Q: The target is a Mov34/MPN/PAD-1 family protein from Mycobacteriales: MNFSPSVIITDEAMDIMLTAGLAELPYETGGILAGFRTEDQVVVTRAAVVPDADSSRREYQLHKRSATEELARLKIGTSAVVGFVGDWHTHPADVPPSSIDVTSLEFVARSAGDLVALVVLPFHQGEPRPVHVRVGRQLGSARLNRRARVTIHHAPLTITSVKAEDLERSAESALKSKETPAT

The starting binder is a nanobody: QVQLQESGGGLVQAGGSLRLSCAASGRTSRVFTYGWFRQAPGKEREFVAAILAIADKTYDADSVKGRFAISRDNAKNTVYLQMNSLKPEDTAVYYCAAAVKFGDYSAAEGFQYWGQGTQVTVSS

The two are predicted to dock like this:
Amino acid sequence: MNFSPSVIITDEAMDIMLTAGLAELPYETGGILAGFRTEDQVVVTRAAVVPDADSSRREYQLHKRSATEELARLKIGTSAVVGFVGDWHTHPADVPPSSIDVTSLEFVARSAGDLVALVVLPFHQGEPRPVHVRVGRQLGSARLNRRARVTIHHAPLTITSVKAEDLERSAESALKSKETPAT
Amino acid sequence: QVQLQESGGGLVQAGGSLRLSCAASGRTSRVFTYGWFRQAPGKEREFVAAILAIADKTYDADSVKGRFAISRDNAKNTVYLQMNSLKPEDTAVYYCAAAVKFGDYSAAEGFQYWGQGTQVTVSS
Repeated sequence: MNFSPSVIITDEAMDIMLTAGLAELPYETGGILAGFRTEDQVVVTRAAVVPDADSSRREYQLHKRSATEELARLKIGTSAVVGFVGDWHTHPADVPPSSIDVTSLEFVARSAGDLVALVVLPFHQGEPRPVHVRVGRQLGSARLNRRARVTIHHAPLTITSVKAEDLERSAESALKSKETPAT
Repeated sequence: QVQLQESGGGLVQAGGSLRLSCAASGRTSRVFTYGWFRQAPGKEREFVAAILAIADKTYDADSVKGRFAISRDNAKNTVYLQMNSLKPEDTAVYYCAAAVKFGDYSAAEGFQYWGQGTQVTVSS
């Protein structure tokens, strides 16, 4: 079966990432993505900036402890369906994700054991450029003394004006349907 | 698989009202959003309104805001479009649509299932 993932991001989440990215030029910035998944979609309802502890660094690094703390803050007052779905960072030049970015995505997908998104927001001379999106997918589980394989996919991005809480309520309904199937 | 059947179209004078209905059947429990689109002769299909299946939250195109209202009756699996203060520019074939994936519900590409359409003609 061909796997063709897509990423949905709310206007709200996109605005947070773009605003933070512009404010930090010419330095990179980044953070976490939160929301939920379907079988073949990553739905980003919320984004948060996770400041790099080393503010003099030219390349953004997402520190696990800071990411965990920010995720906890982000989930306060939100639906239980909201969880970690990936991460984002900016490039002050119009360049795609690096091999290091892809390797990091593989690690994140393996750690989550599920679909995760990487969103890279490039800039050129202070202007936003087309966003790069990748999805990491773990194939199976780490069994038989082998590390689980991860595939990396280019994914179309759709920006939605549906509010985060409305998407999250729709996802709650889908989860309830799966927990109590008619048959 | 979701099946959609529109009804309630017809001829109406400017300033008048119509209510369109869309009967949904099949695996409707998988529908996240229902929408109404319209297509006038020589024009591209355009968004009219959408309703989230669970929250009854609605979204309207600016061109119909305040005049049209999407609603649904969950018990009857029916979606409605109440059209008031109709103008000749509202003349079009109206399509009901259902989305079983998350997406941008102001675009036709966000919907996977479509009805056959019902004609609305507004005379001056």

Where do they meet?

A: All structures and binding outcomes here are computed predictions, not measurements. With each chain numbered sequentially, the site spans the target's helix from Asp166 to Ala174, the preceding strand and loop from Thr158 to Lys163, and a patch including Ile8, Phe36, Thr38, Asp40, Gln41 and Val43. The binder's CDR2 loop lies against the helix, while CDR3 reaches all three regions.

Q: Briefly, what do the binder mutations Ala53→Leu and Ala107→Arg do together?

A: They improve predicted binding, and both carry forward. Neither position 53 in CDR2 nor 107 in CDR3 touches the target steadily, before or after. Elsewhere, binder Ile54 gains contact with target Ser170, binder Ala55 meets target Asp166, and binder Tyr59 hydrogen-bonds to the backbone of target Lys163. The benefit may be indirect, and neither mutation can claim it alone.

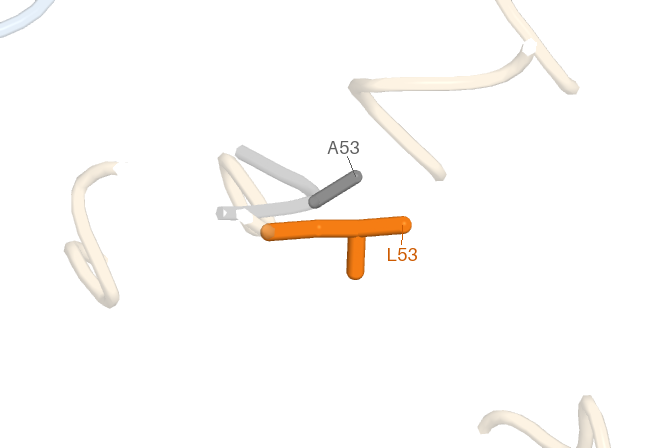
Ala53→Leu is shown with the old side chain gray and the new orange; target residues, blue in close-ups, are too distant to appear. Dashes in these pictures mark polar contacts in a single prediction; a bond that most other predictions lack is treated as absent in the text.

Q: Would a candidate with Leu52→Tyr and Phe102→Leu bind better or worse than the best design so far?

A: Far worse, by prediction. Leu52 in CDR2 rests against target Asp166. Phe102 in CDR3 nestles among target Phe36, Thr38, Val43, Leu167, Ser170 and Ala171, with a backbone hydrogen bond to Gln41. With both replaced, the binder cannot be placed reliably, and either mutation could be responsible.

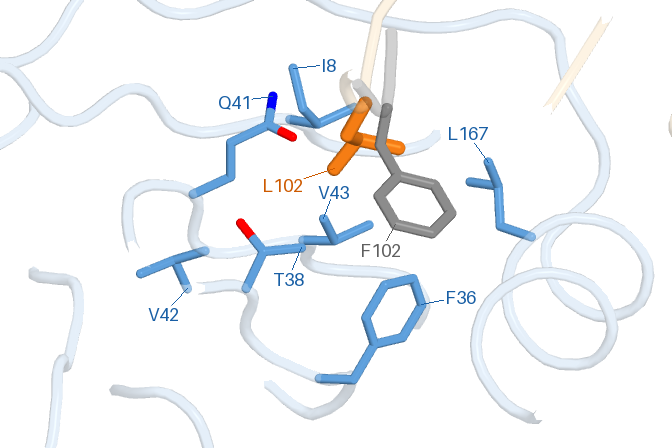
Phe102→Leu is overlaid on the earlier pose, near target Phe36, Thr38, Val43 and Leu167.

Q: Does Ala55→Leu help, hurt or make no difference?

A: It hurts predicted binding. Either side chain at this CDR2 position touches target Asp166 and Arg169. Binder Lys57 gains a salt bridge to Asp166, but binder Ile54 loses target Ser170, and binder Tyr59 loses target Val162 and Lys163. The extra bulk may shift the loop without finding new partners.

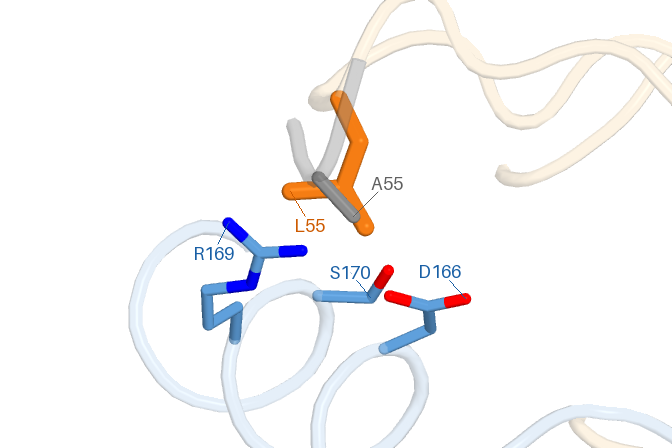
Ala55→Leu appears beside target Asp166, Arg169 and Ser170.

Q: Does a candidate with Ala55→Arg and Phe102→Val lose affinity?

A: Yes, a large loss is predicted. Binder Ala55's contacts with target Asp166 and Arg169, and binder Phe102's pocket contacts, give way to an uncertain pose. Valine may underfill the pocket and arginine may crowd the helix, but their effects cannot be separated.

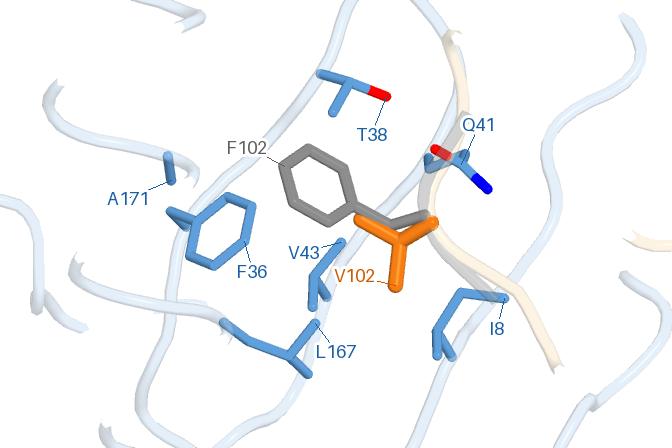
Phe102→Val is shown with target Phe36, Val43, Leu167 and Ala171.

Q: Is the combined effect of Leu52→Ile, Lys57→Gln, Phe102→Ile and Gly103→Arg positive, negative or null?

A: Strongly negative, as modelled. Beforehand, binder Leu52 and Lys57 lean on target Asp166, while in CDR3 Phe102 fills its pocket and the Gly103 backbone hydrogen-bonds to target Thr160. Afterward, no dependable arrangement emerges. Shape and charge change in both loops, so no single cause stands out.

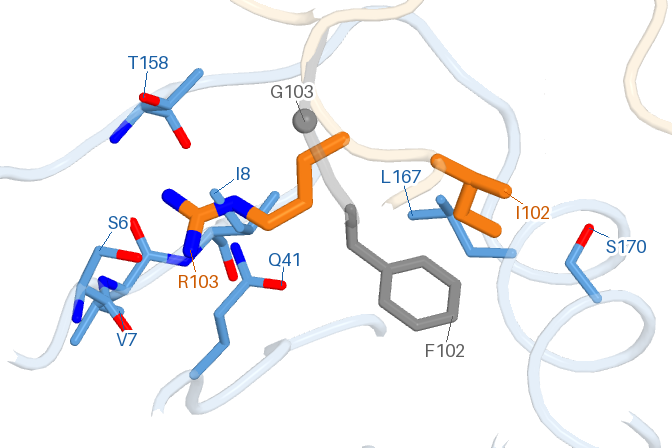
Phe102→Ile and Gly103→Arg are overlaid on the earlier pose, near target Ile8, Gln41, Thr158 and Leu167.

Q: In short, what does Phe102→Leu alone do to binding?

A: It severely impairs predicted binding. The ring's contacts around target Phe36, Val43 and Leu167 are replaced by no clear binding mode. Leucine is hydrophobic too, but smaller and not flat, which suggests that greasiness alone is insufficient.

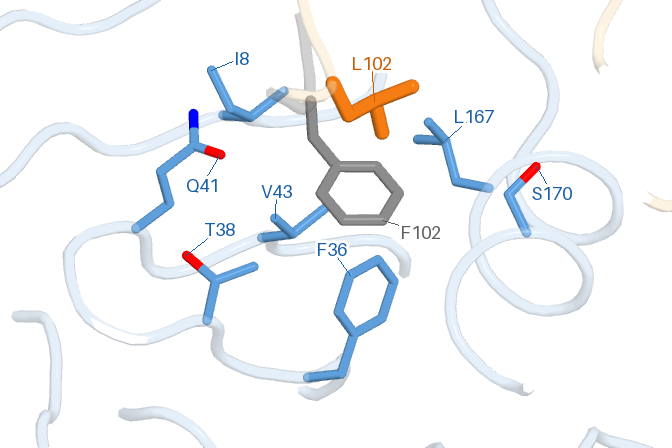
Phe102→Leu is placed on the earlier pose among target Phe36, Val43, Leu167 and Ser170.

Q: If I order Ile54→Val with Phe102→Ile, should I expect better or worse binding?

A: Worse; computed binding drops sharply. Ile54 in CDR2 ordinarily touches target Ser170 and Ser173, and binder Phe102 reaches the same helix. Shortening one and removing the other's ring leaves the pose unresolved, so valine's own effect is unknown.

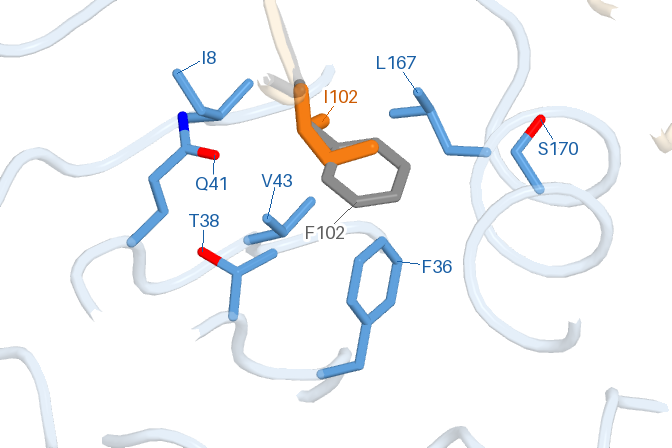
Phe102→Ile is drawn with target Phe36, Thr38, Val43 and Ser170.

Q: How does Gly103→Leu rate: helpful, harmful or neutral?

A: Very harmful, in the prediction. Binder Gly103 holds target Thr160 through a backbone hydrogen bond, whereas the leucine candidate has no trustworthy pose. A large side chain may not fit where CDR3 runs so close to the target strand.

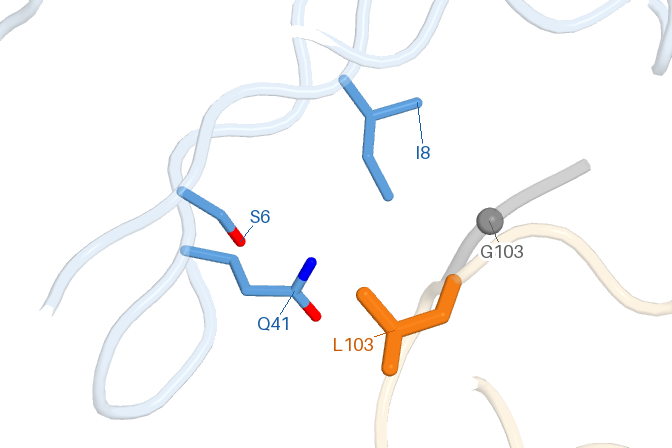
Gly103→Leu appears near target Ser6, Ile8 and Gln41.

Q: Does Phe102→Ile by itself cost affinity?

A: Yes, predicted affinity falls steeply. With phenylalanine, the binder spans target Phe36 and Val43 on one side and the helix on the other; with isoleucine, its position is uncertain. A compact, branched side chain probably cannot cover the same surface.

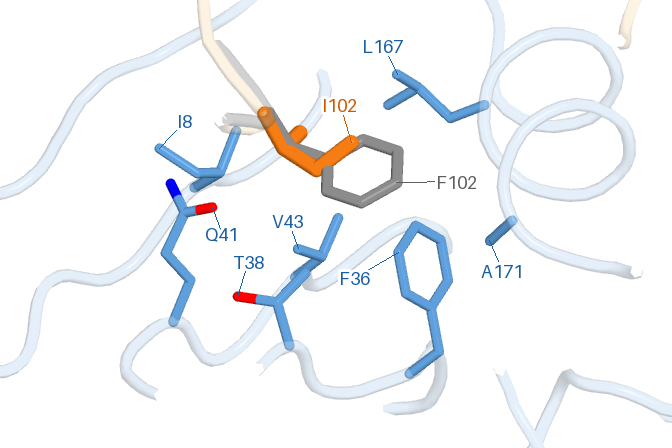
Phe102→Ile is shown among target Phe36, Val43, Leu167 and Ala171.

Q: Are Phe102→Tyr and Asp104→Asn together positive, negative or null for affinity?

A: Negative, by a wide predicted margin. In the best design so far, Phe102 occupies the pocket and its CDR3 neighbor Asp104 touches target Thr160 and hydrogen-bonds to Ser161. This candidate finds no convincing placement. Tyrosine's hydroxyl may be hard to bury, or the lost negative charge may matter; the pair cannot tell us which.

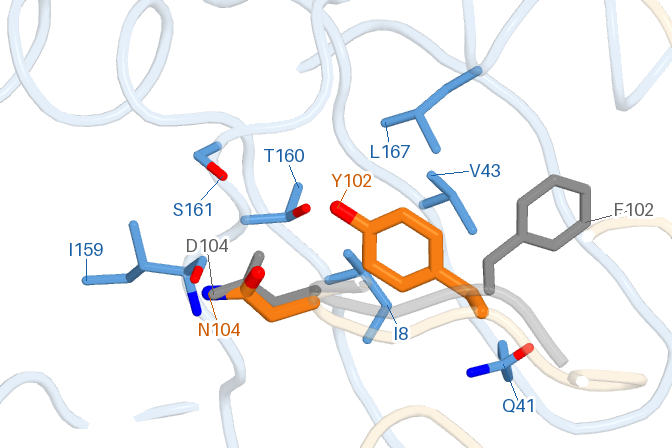
Phe102→Tyr and Asp104→Asn are overlaid on the earlier pose, near target Val43, Thr160, Ser161 and Leu167.

Q: Briefly, what about Phe102→Met?

A: It greatly impairs modelled binding. The fit against target Phe36, Val43 and the helix again gives way to an unreliable pose. Even a flexible hydrophobic chain seems unable to stand in for the broad, rigid ring.

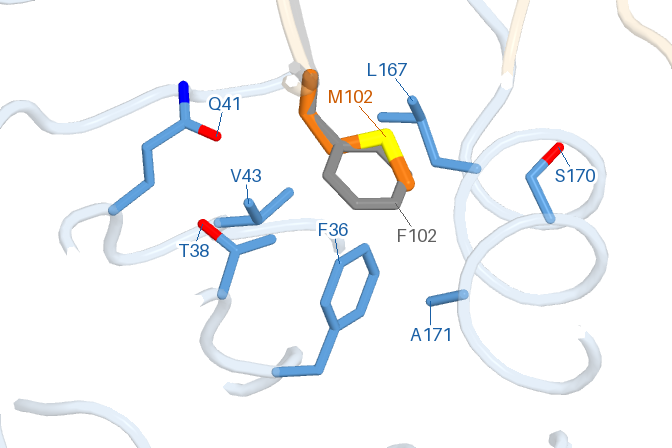
Phe102→Met is drawn with target Phe36, Val43, Leu167 and Ala171.

Q: Does Ile54→Ala bind better or worse than the best design so far?

A: Better; predicted binding improves, and the mutation is kept. This CDR2 position trades target Ser170 and Ser173 for Arg169. Binder Lys57 gains a salt bridge to target Asp166, although binder Asp104 loses its hydrogen bond to target Ser161. A smaller side chain may let the loop settle more favorably against the helix.

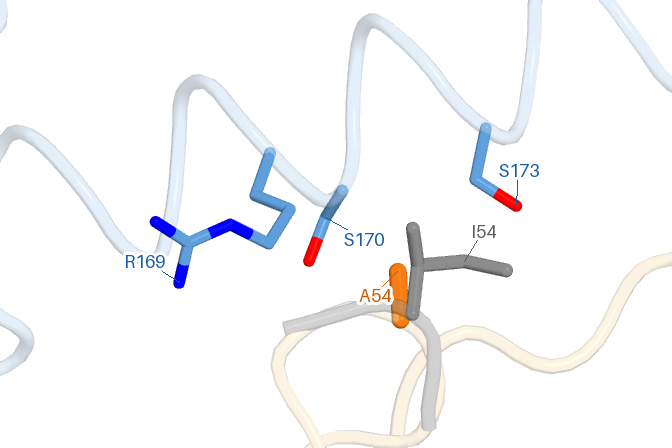
Ile54→Ala appears beside target Arg169, Ser170 and Ser173.

Q: Does Asp104→His help, hurt or leave things unchanged?

A: It hurts predicted binding badly. Histidine still touches target Thr160, as aspartate does, but binder Phe102 loses target Ala171. That modest change hardly explains so large a drop, though aspartate's charge or compactness may help position CDR3.

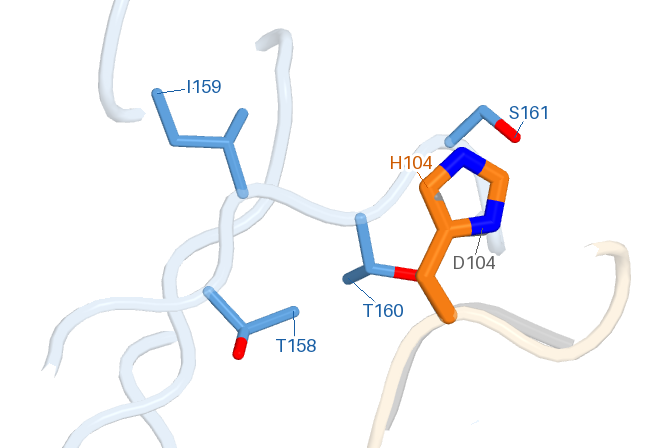
Asp104→His is shown alongside target Thr158, Ile159, Thr160 and Ser161.

Q: Is affinity lost with Tyr105→Phe?

A: Yes, a loss is predicted. Tyr105 in CDR3 sits against target Val162, whereas phenylalanine only grazes that residue and Thr160. Since only the hydroxyl is removed, it may help seat the ring, despite making no evident hydrogen bond to the target.

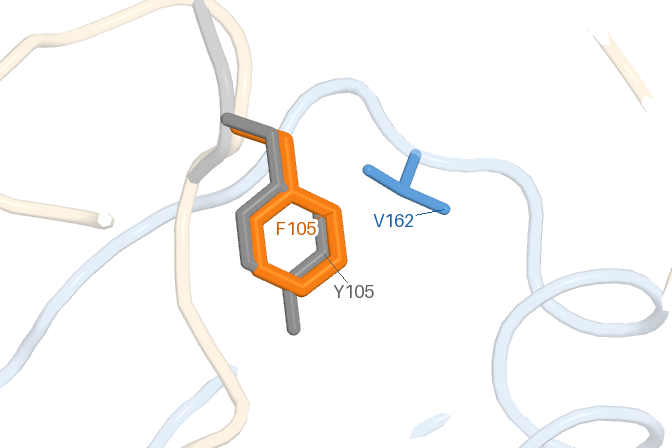
Tyr105→Phe is drawn next to target Val162.

Q: Taken together, are Arg30→Ser, Ala55→Thr, Ala108→Pro and Gly110→Asp positive, negative or null?

A: Positive for predicted affinity, and all four carry forward. In CDR2, Thr55 touches target Asp166 and Arg169, where alanine by now reaches only Asp166. Positions 30 in CDR1 and 108 in CDR3 still make no steady contact, while binder Asp110 newly brushes target Thr158.

Binder Asp104 gains hydrogen bonds to target Thr160 and the Ser161 backbone, and binder Arg107 gains one to target Thr158; binder Tyr59 loses its bond to target Asp166. Replacing glycine and adding proline might steady CDR3, but the credit belongs to the group.

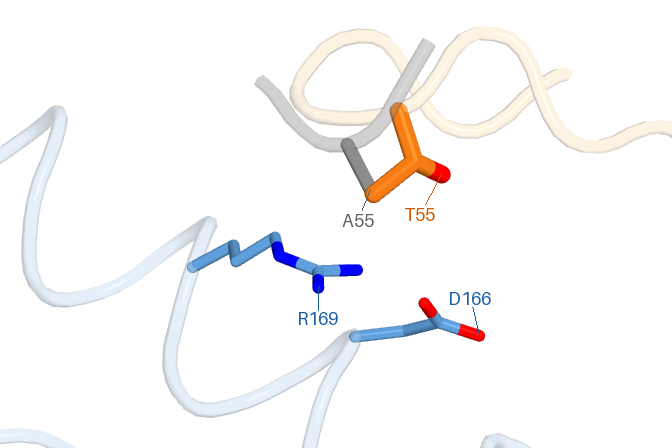
Ala55→Thr appears with target Asp166 and Arg169.

Q: How do Tyr59→Lys and Gly103→Thr affect binding?

A: Predicted binding stays about the same, and neither is kept. Tyr59 in CDR2 now only skims target Val162 and Asp166, and lysine just brushes Ser161. Binder Thr103 preserves the backbone hydrogen bond to target Thr160, so glycine is not indispensable. Binder Lys57 adds packing against target Asp166, but binder Phe102 loses target Leu167 and binder Arg107 loses its bond to target Thr158. Gains and losses may cancel.

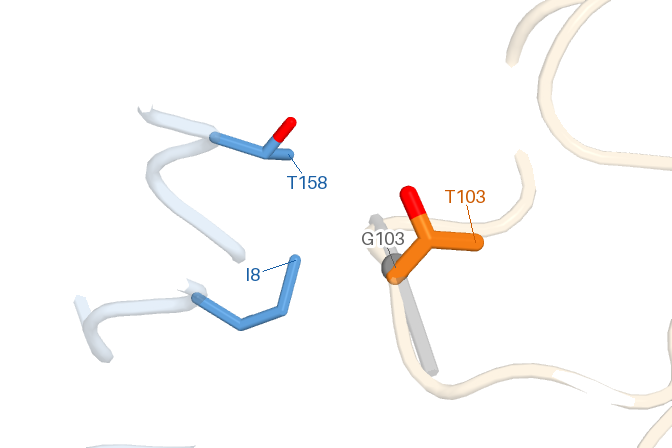
Gly103→Thr is shown near target Ile8 and Thr158.

Q: Which design is best overall?

A: The one combining Arg30→Ser, Ala53→Leu, Ile54→Ala, Ala55→Thr, Ala107→Arg, Ala108→Pro and Gly110→Asp. It is predicted to bind far better than the starting nanobody, with a confidently modelled interface.

Its sequence is: QVQLQESGGGLVQAGGSLRLSCAASGRTSSVFTYGWFRQAPGKEREFVAAILLATDKTYDADSVKGRFAISRDNAKNTVYLQMNSLKPEDTAVYYCAAAVKFGDYSRPEDFQYWGQGTQVTVSS

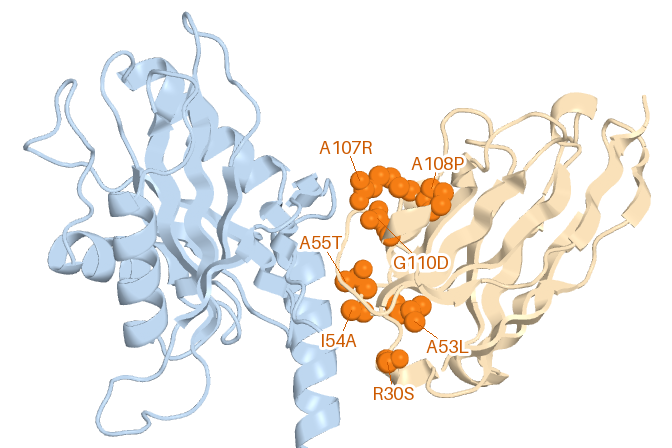
The whole complex shows the target in pale blue and the binder in pale orange, with side chains that differ from the start as orange spheres.

Q: What does this target want from a binder?

A: Above all, the predictions favor phenylalanine at binder position 102, in the pocket around target Phe36, Val43 and Leu167. Beside it, they favor a position 103 that keeps the backbone bond to target Thr160, Asp104 for hydrogen bonds to target Thr160 and Ser161, and Tyr105 against target Val162. Binder Lys101 pairs with target Asp40, and binder Arg107 bonds to target Thr158, though neither is tested alone.

Along the helix, they favor small residues at binder positions 54 and 55, here alanine and threonine, with binder Leu52 touching target Asp166 and binder Lys57 pairing with its charge.

The clearest things to avoid in the binder are leucine, isoleucine or methionine at 102, leucine at 55 or 103, histidine at 104 and phenylalanine at 105. Valine and tyrosine at 102 also look unfavorable, but appear only alongside other mutations.